# Designing a minibinder for an acyl-CoA thioesterase

A phenylalanine sits on a loop of this Eubacteriales acyl-CoA thioesterase, with a hydrophobic helix surface and a strand nearby. An 80-residue minibinder is modelled against this site. All structures and binding effects here are computed and should not be taken as experimental findings.

Target sequence: METINERDMAFSRIESSVRMQPVHGNPQGTVHGGELIKFMEDTAGIAAMKHAGGNVVAARVDELVFHKPINIGSIVTFIAQVAYAGSTSMQVILTVVVHDLNNFEKSETALTAFFTMVHLDNNGRPKKIPTLKFNTDIESELYALGEKKYNENKNKPNTY

Starting binder: HLFKSMKASEIALFLVKEYAESGEEEAFQVLLQAIDFFLSAENYAGGRLTKEDLEEVLAIMKEADPEKYEELKRFIESLQ

This is the structural model for those sequences.
Amino acid sequence: METINERDMAFSRIESSVRMQPVHGNPQGTVHGGELIKFMEDTAGIAAMKHAGGNVVAARVDELVFHKPINIGSIVTFIAQVAYAGSTSMQVILTVVVHDLNNFEKSETALTAFFTMVHLDNNGRPKKIPTLKFNTDIESELYALGEKKYNENKNKPNTY
Amino acid sequence: HLFKSMKASEIALFLVKEYAESGEEEAFQVLLQAIDFFLSAENYAGGRLTKEDLEEVLAIMKEADPEKYEELKRFIESLQ
């Protein structure tokens, strides 16, 4: 009775907001790269775990686009959603937005990325995941992007 | 296409050239953030930044803006 054959794309969507603290900073006052990727990977991982129903690992991050700096003291939202589901792997789109402190509803995209996440059984072996159902035009476009990325990565190692 | 797989070196070179063309402080800060990210990340599919890659980025900055070159050099050193 625990078998889930299909999940909506919206189900995996996760948002996590954080105020960037001095401890997260590098010497220039921006968020240190190691902390930034940790927040990104954690959020993408939760989205993948929601879709898969269990443990996941990050195999790679790709498709980075850097738009805006992310500074200490800013309010930042990490948005993740599973855009494509293969047999055991997922392409998770990750967006980082920075909010205007005087108008929280105004935000700017600072960074976008794709994470490849793999569902694992208790023995650390890849395990089958539910298929992905999508209902809107936006979701269909996300799926197409994720499928294209999955196909590009199919025969690649974790490095380029 | 919004998402494109690129080597870390290609992104860093693109960003330093964006600064060289615009002179905008925001573009400089984006370059710094990308370099920090690529020196910190172990699982980026486009690889890591090598010493040679950083030297190339620095050479472009030195020609474009010697003051920012010194700042960039200090920043890179602070991460290592």

That phenylalanine is target F66. The binder's second helix lies against it, and the following loop runs beside target V61. Every mutation is in the binder, and each variant is made from, and compared with, the best design so far.

## K4Y, V30Q and F37Q

Is this variant a downgrade from the starting design?

Prediction: Yes, a large one, with no reliable pose.

Binder K4 originally makes a backbone hydrogen bond to target E63. In helix 2, V30 rests on target F66 and K68, while F37 covers target I37, M40, L64 and F66. Polar glutamines probably suit these greasy surfaces poorly, though no mutation is tested alone.

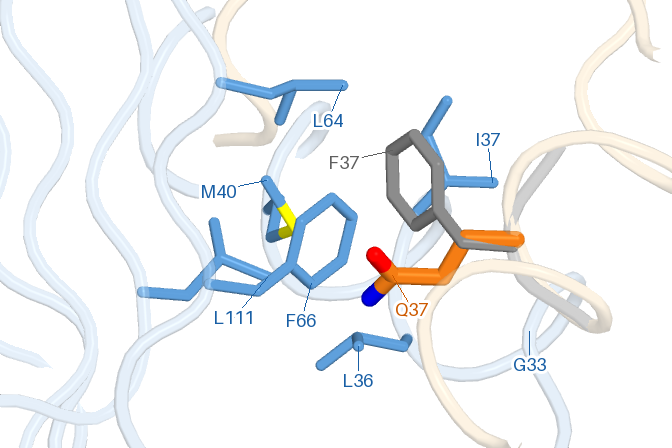
F37Q, overlaid on the earlier pose near target I37, M40, L64 and F66, with the old side chain gray, the new one orange and target residues blue. Each close-up shows one of several predicted models, with close polar atoms joined by dashes; the discussion ignores those that don't recur across predictions.

## I11V, V30A and N43R

Do these mutations enhance binding?

Prediction: No, they greatly reduce it, and the binder's placement becomes uncertain.

Binder I11, in helix 1, and V30 both touch target F66, so shrinking them may leave its ring poorly covered. Loop residue N43 lies against target R60 and pairs backbones with V61; an arginine there could repel R60.

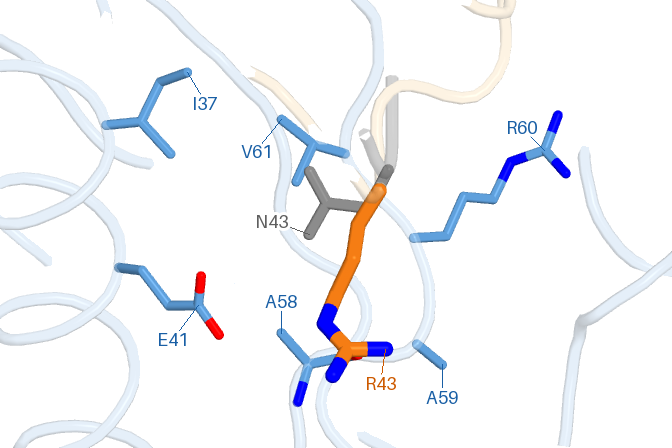
N43R near target A58, R60 and V61.

## F3M, M6Q and A34V

What do these mutations do to the interaction?

Prediction: They loosen it, leaving no dependable pose.

Near the binder's N-terminus, F3 touches target L145, while M6 has no steady contact. In helix 2, A34 sits against target F66. Losing an aromatic ring or crowding F66 with valine could each contribute.

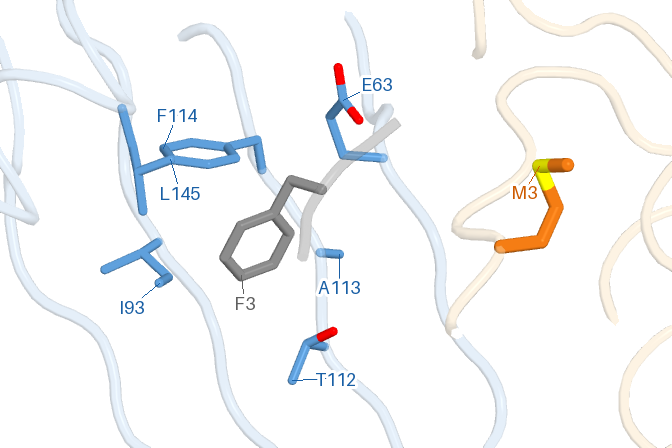
F3M, overlaid on the earlier pose near target I93, F114 and L145.

## L2K, V30D and F37I

Is this combination beneficial, detrimental or neutral?

Prediction: Strongly detrimental, with no clear docking position.

Binder L2 only grazes target V65, so the helix mutations are likelier causes. V30D brings a charge against target F66, and F37I replaces a broad ring with a side chain that branches close to the backbone.

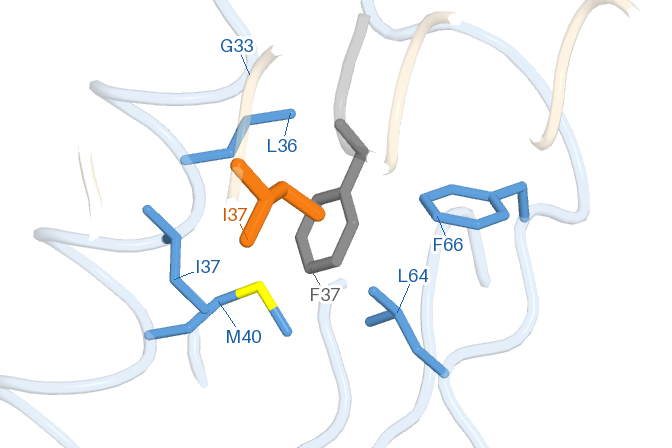
F37I near target I37, M40, L64 and F66.

## E26H

What does E26H do to binding?

Prediction: It weakens binding.

Binder E26, in helix 2, forms a salt bridge with target K68 and rests against K68 and P69. Histidine merely brushes P69, and binder Q33 also loses its hydrogen bond to the target K68 backbone. A negative charge appears useful beside this lysine.

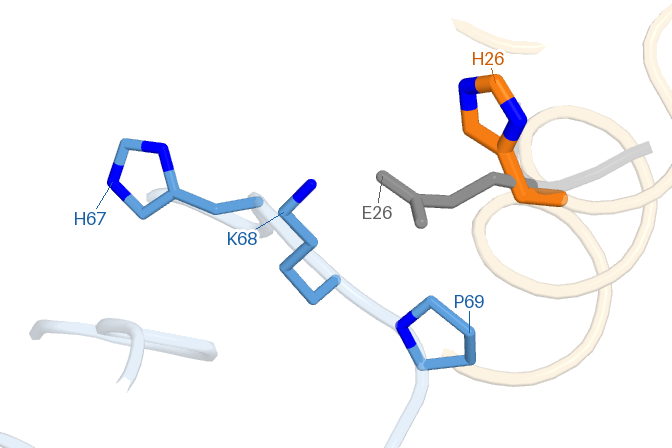
E26H near target H67, K68 and P69.

## Q33R, A45Y and G47F

Should this variant be considered a downgrade?

Prediction: Yes, a severe one, without a trustworthy pose.

Binder Q33, in helix 2, hydrogen-bonds to the backbone of target K68 and I70. Loop residue A45 lies against target R60 and D62 and pairs with V61, while G47 has no steady contact. All the replacements are larger and may crowd the interface or distort the loop.

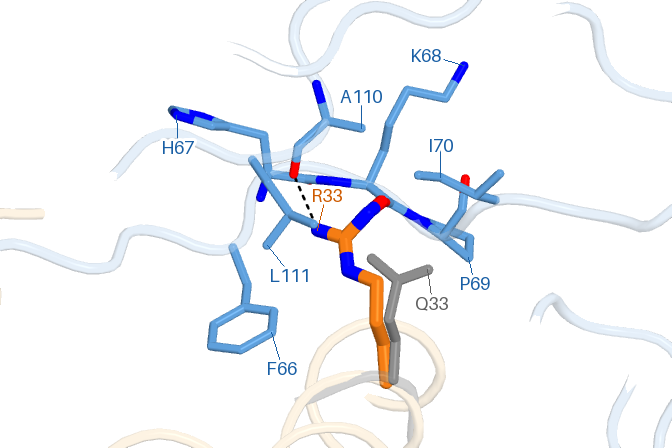
Q33R near target F66, K68, P69 and I70.

## A45S

Does A45S enhance binding?

Prediction: No, binding is essentially unaltered.

Serine keeps the backbone pairing with target V61 and trades alanine's packing for hydrogen bonds to target D62 and the V61 backbone. Elsewhere, binder D36 loses its bond to target H32. These changes may cancel, and the starting design is kept.

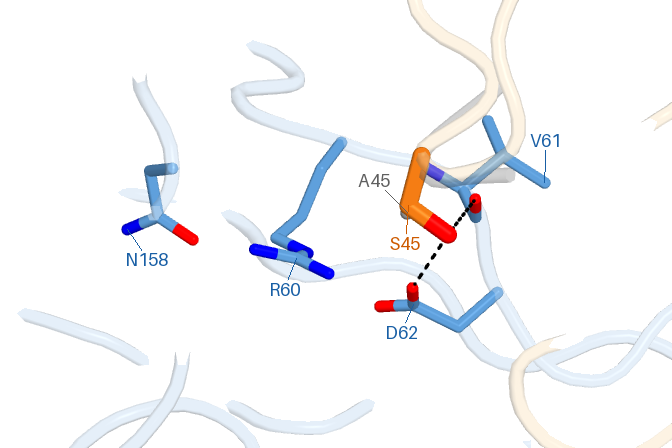
A45S near target R60, V61 and D62.

## D36W, F37D and S78Y

How do these mutations affect the interaction?

Prediction: They loosen it greatly, and no convincing pose emerges.

Binder D36, in helix 2, hydrogen-bonds to target N26, H32 and the G33 backbone, a network tryptophan is unlikely to reproduce. F37D puts a charge on a hydrophobic patch. Binder S78, in helix 4, only skims target P27 beforehand.

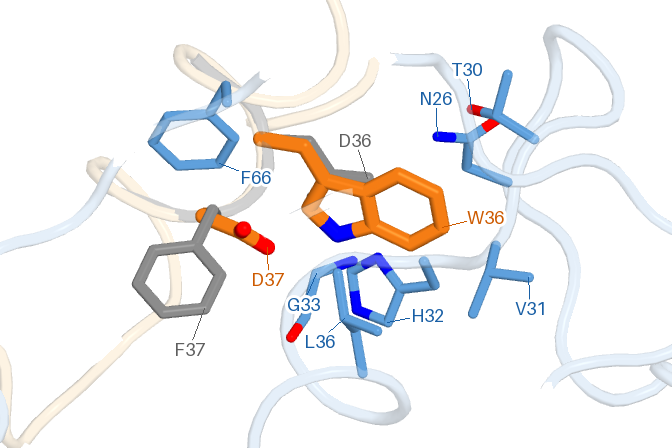
F37D and D36W, overlaid on the earlier pose near target N26, H32, G33 and F66.

## Q33N, F37L and A41V

Which label fits: beneficial, detrimental or neutral?

Prediction: Strongly beneficial. All three mutations carry forward in the best design so far.

The shorter binder N33 keeps the hydrogen bond to the target I70 backbone, drops the one to K68, and settles against T30. Binder L37 retains target I37, L64 and F66, exchanging M40 for G33 and L36. Loop residue V41 sits against target I37, which alanine hardly reached.

Binder Q29 also gains a hydrogen bond to target N71, while binder Y44 loses contact with target V61. The helix may seat better, but no single mutation can take the credit.

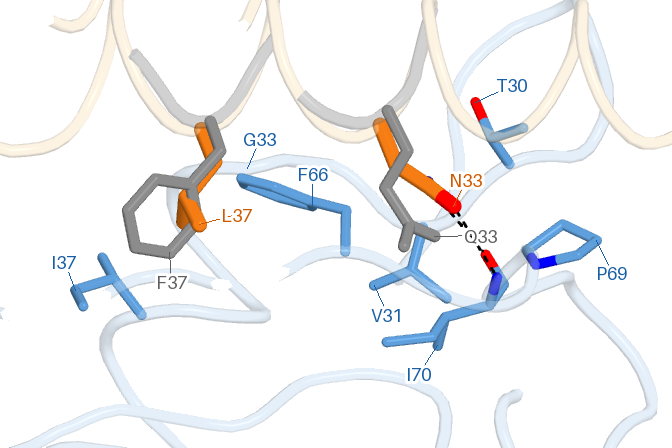
F37L and Q33N near target T30, G33, I37, F66 and I70.

## L32V, N33L and V41T

What happens to binding with these mutations?

Prediction: It weakens sharply.

Binder L33 moves onto target L36 and F66 and loses asparagine's hydrogen bond to I70. In the same helix, V32 gives up most of leucine's contact with target Q28, while the more polar T41 scarcely reaches target I37. Binder Q29 loses target N71, and binder L37 loses target L36 and L64. The new hydrophobic contacts apparently cannot compensate.

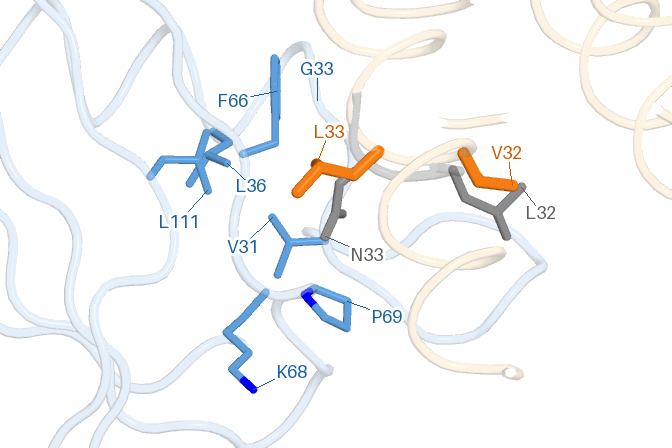
N33L and L32V near target L36, F66 and K68.

## K4R

Is K4R a downgrade from the best design so far?

Prediction: No, essentially a lateral move, and it is not retained.

The binder's backbone hydrogen bond to target E63 disappears, and arginine only lightly touches target E63, E152 and K156. Binder N33 and Y44 gain packing on target I70 and V61, respectively, perhaps offsetting the loss.

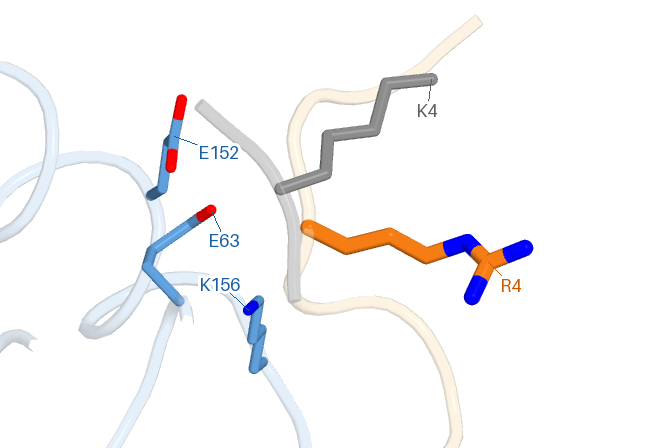
K4R near target E63, E152 and K156.

## F3Y, L37I and V41A

Does this variant bind more strongly?

Prediction: No, far more weakly, and its pose is unresolved.

Binder F3, which now rests on target E63, gains a hydroxyl. Isoleucine may fit the patch around target L64 and F66 less well than leucine, and V41A probably gives up packing on target I37. Their separate effects are unknown.

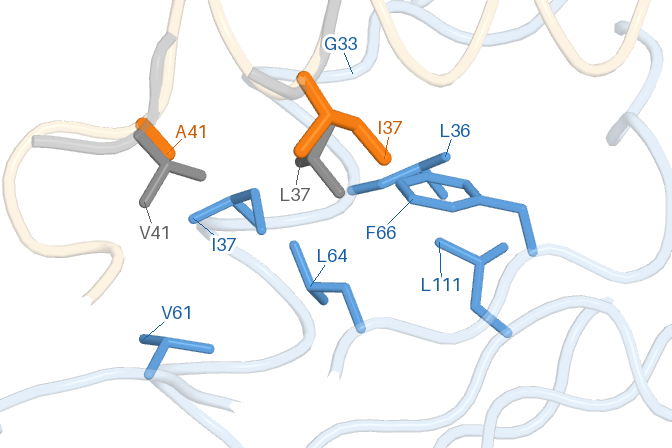
L37I and V41A near target I37, V61, L64 and F66.

## E26I, L37Q and F75V

What becomes of the interaction?

Prediction: It loosens considerably, with no credible placement.

E26I removes the charge that pairs with target K68, and L37Q makes a central hydrophobic contact polar. In helix 4, F75V removes the ring lying on target N26 and Q28. Any of these could contribute.

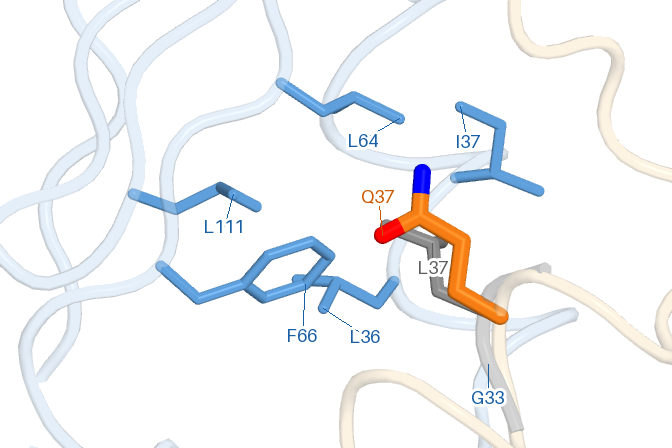
L37Q, overlaid on the earlier pose near target L36, I37, L64 and F66.

## L37M, Y44W and A45S

Are these mutations beneficial, detrimental or neutral?

Prediction: Highly detrimental, leaving the pose in doubt.

Methionine is hydrophobic but more flexible than binder L37. Tryptophan may be too bulky where loop residue Y44 meets target D62 and L64. A45S was neutral alone in the starting design, so the other two are likelier causes.

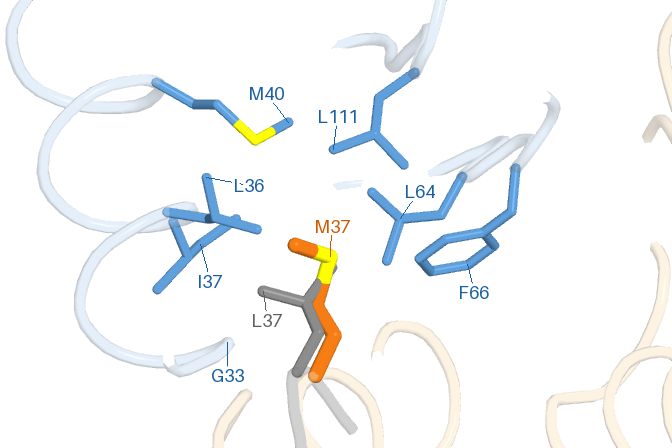
L37M near target L36, M40, L64 and F66.

## F38L

How does F38L affect binding?

Prediction: It strengthens binding, and is carried forward in the best design so far.

Binder F38, in helix 2, presses on target L64 and F66, whereas leucine makes only glancing contact. Binder V41 gains target V61, while binder L37 loses target G33 and I37. The contacts do not readily explain the improvement; the smaller side chain may relieve crowding.

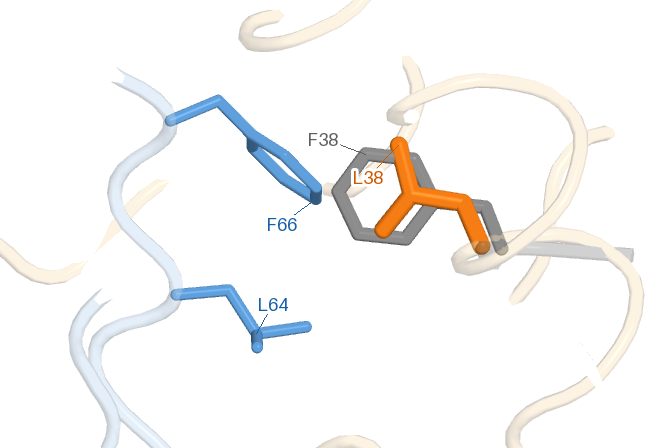
F38L near target L64 and F66.

## S40A

Is S40A a step down?

Prediction: Yes, a large one, with no reliable binding pose.

Binder S40, at the end of helix 2, sits against target G33 and hydrogen-bonds to the G34 backbone. Alanine lacks only the hydroxyl, suggesting that this bond helps locate the binder.

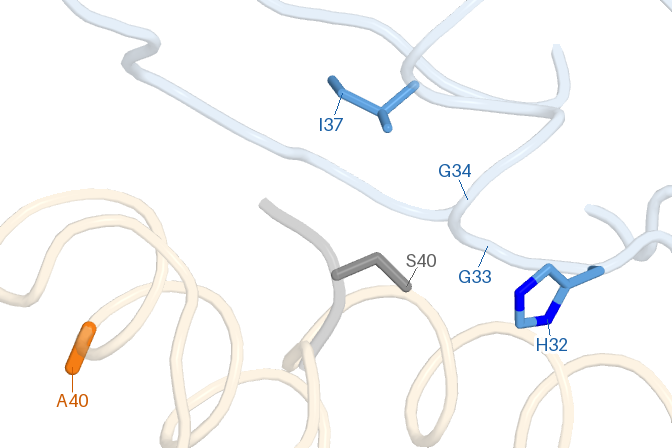
S40A, overlaid on the earlier pose near target H32, G33 and G34.

## L15M, Q29M and A45P

Do these mutations improve binding?

Prediction: No, they reduce it substantially.

In helix 1, binder M15 keeps leucine's contact with target F66. In helix 2, M29 keeps target P69 and adds T30, but loses the hydrogen bond to N71. Binder P45, lacking a backbone NH, rests on target D62 and no longer pairs with V61. These losses plausibly outweigh a new bond from binder S5 to the target E63 backbone.

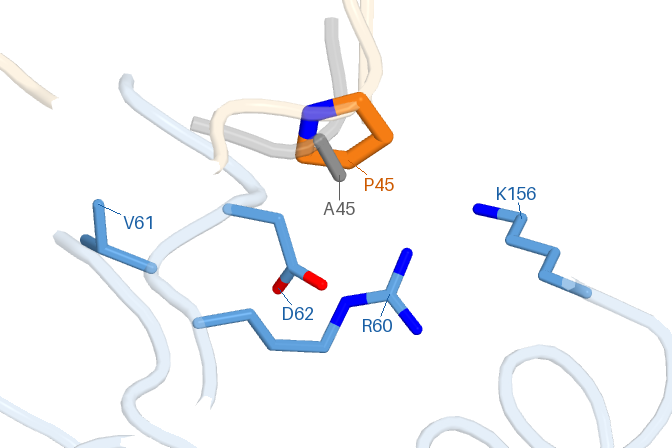
A45P near target R60, V61 and D62.

## N43V

What does N43V do to the interaction?

Prediction: It loosens it greatly.

Binder N43 hydrogen-bonds to the target A58 backbone, lies against R60 and pairs with V61. Valine loses all of this, only brushing target V61 and L64. Binder Y44 takes over the V61 pairing and leaves target L64, suggesting that asparagine holds the loop in register.

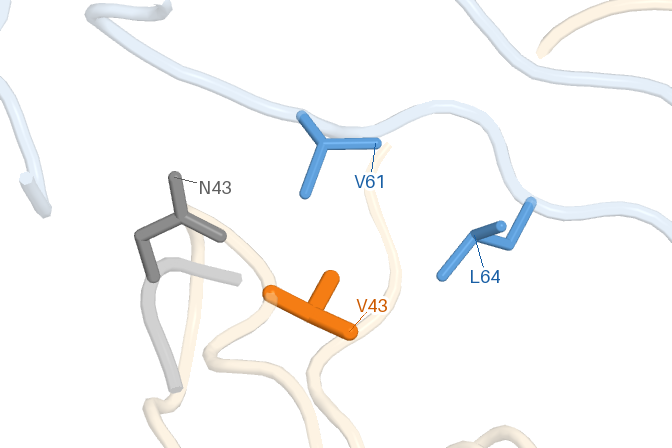
N43V near target V61 and L64, with the old binder overlaid on the new pose.

## What this target wants from a binder

The best design overall carries Q33N, F37L, F38L and A41V. It is predicted to bind far better than the start, with a confidently modelled interface.

Final binder: HLFKSMKASEIALFLVKEYAESGEEEAFQVLLNAIDLLLSVENYAGGRLTKEDLEEVLAIMKEADPEKYEELKRFIESLQ

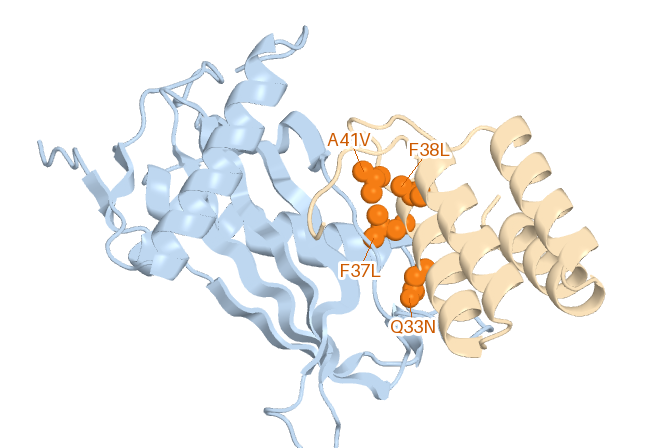
The final complex, with the target pale blue, the binder pale orange and side chains that differ from the start as orange spheres.

The predictions favor hydrophobic side chains of modest size around target F66 and L64, supplied by binder I11, L15, V30, A34 and L37, with leucine preferred over phenylalanine at 38. Binder V41 covers target I37 and V61, while the rings of F3 and F75 pack at the edges.

They also favor precisely placed polar groups. Single mutations support binder E26 beside target K68, S40 at the target G34 backbone, and N43 beside target A58 and V61. Binder Q29, N33 and D36 add hydrogen bonds, though the evidence for them comes from combined mutations. Binder position 45 accepts alanine or, in the starting design, serine, both of which preserve backbone pairing with target V61.

The predictions argue against stripping away these polar groups. More tentatively, since the mutations came in groups, they disfavor polar or charged residues at binder positions 30 and 37, and proline or extra bulk in the loop beside target V61.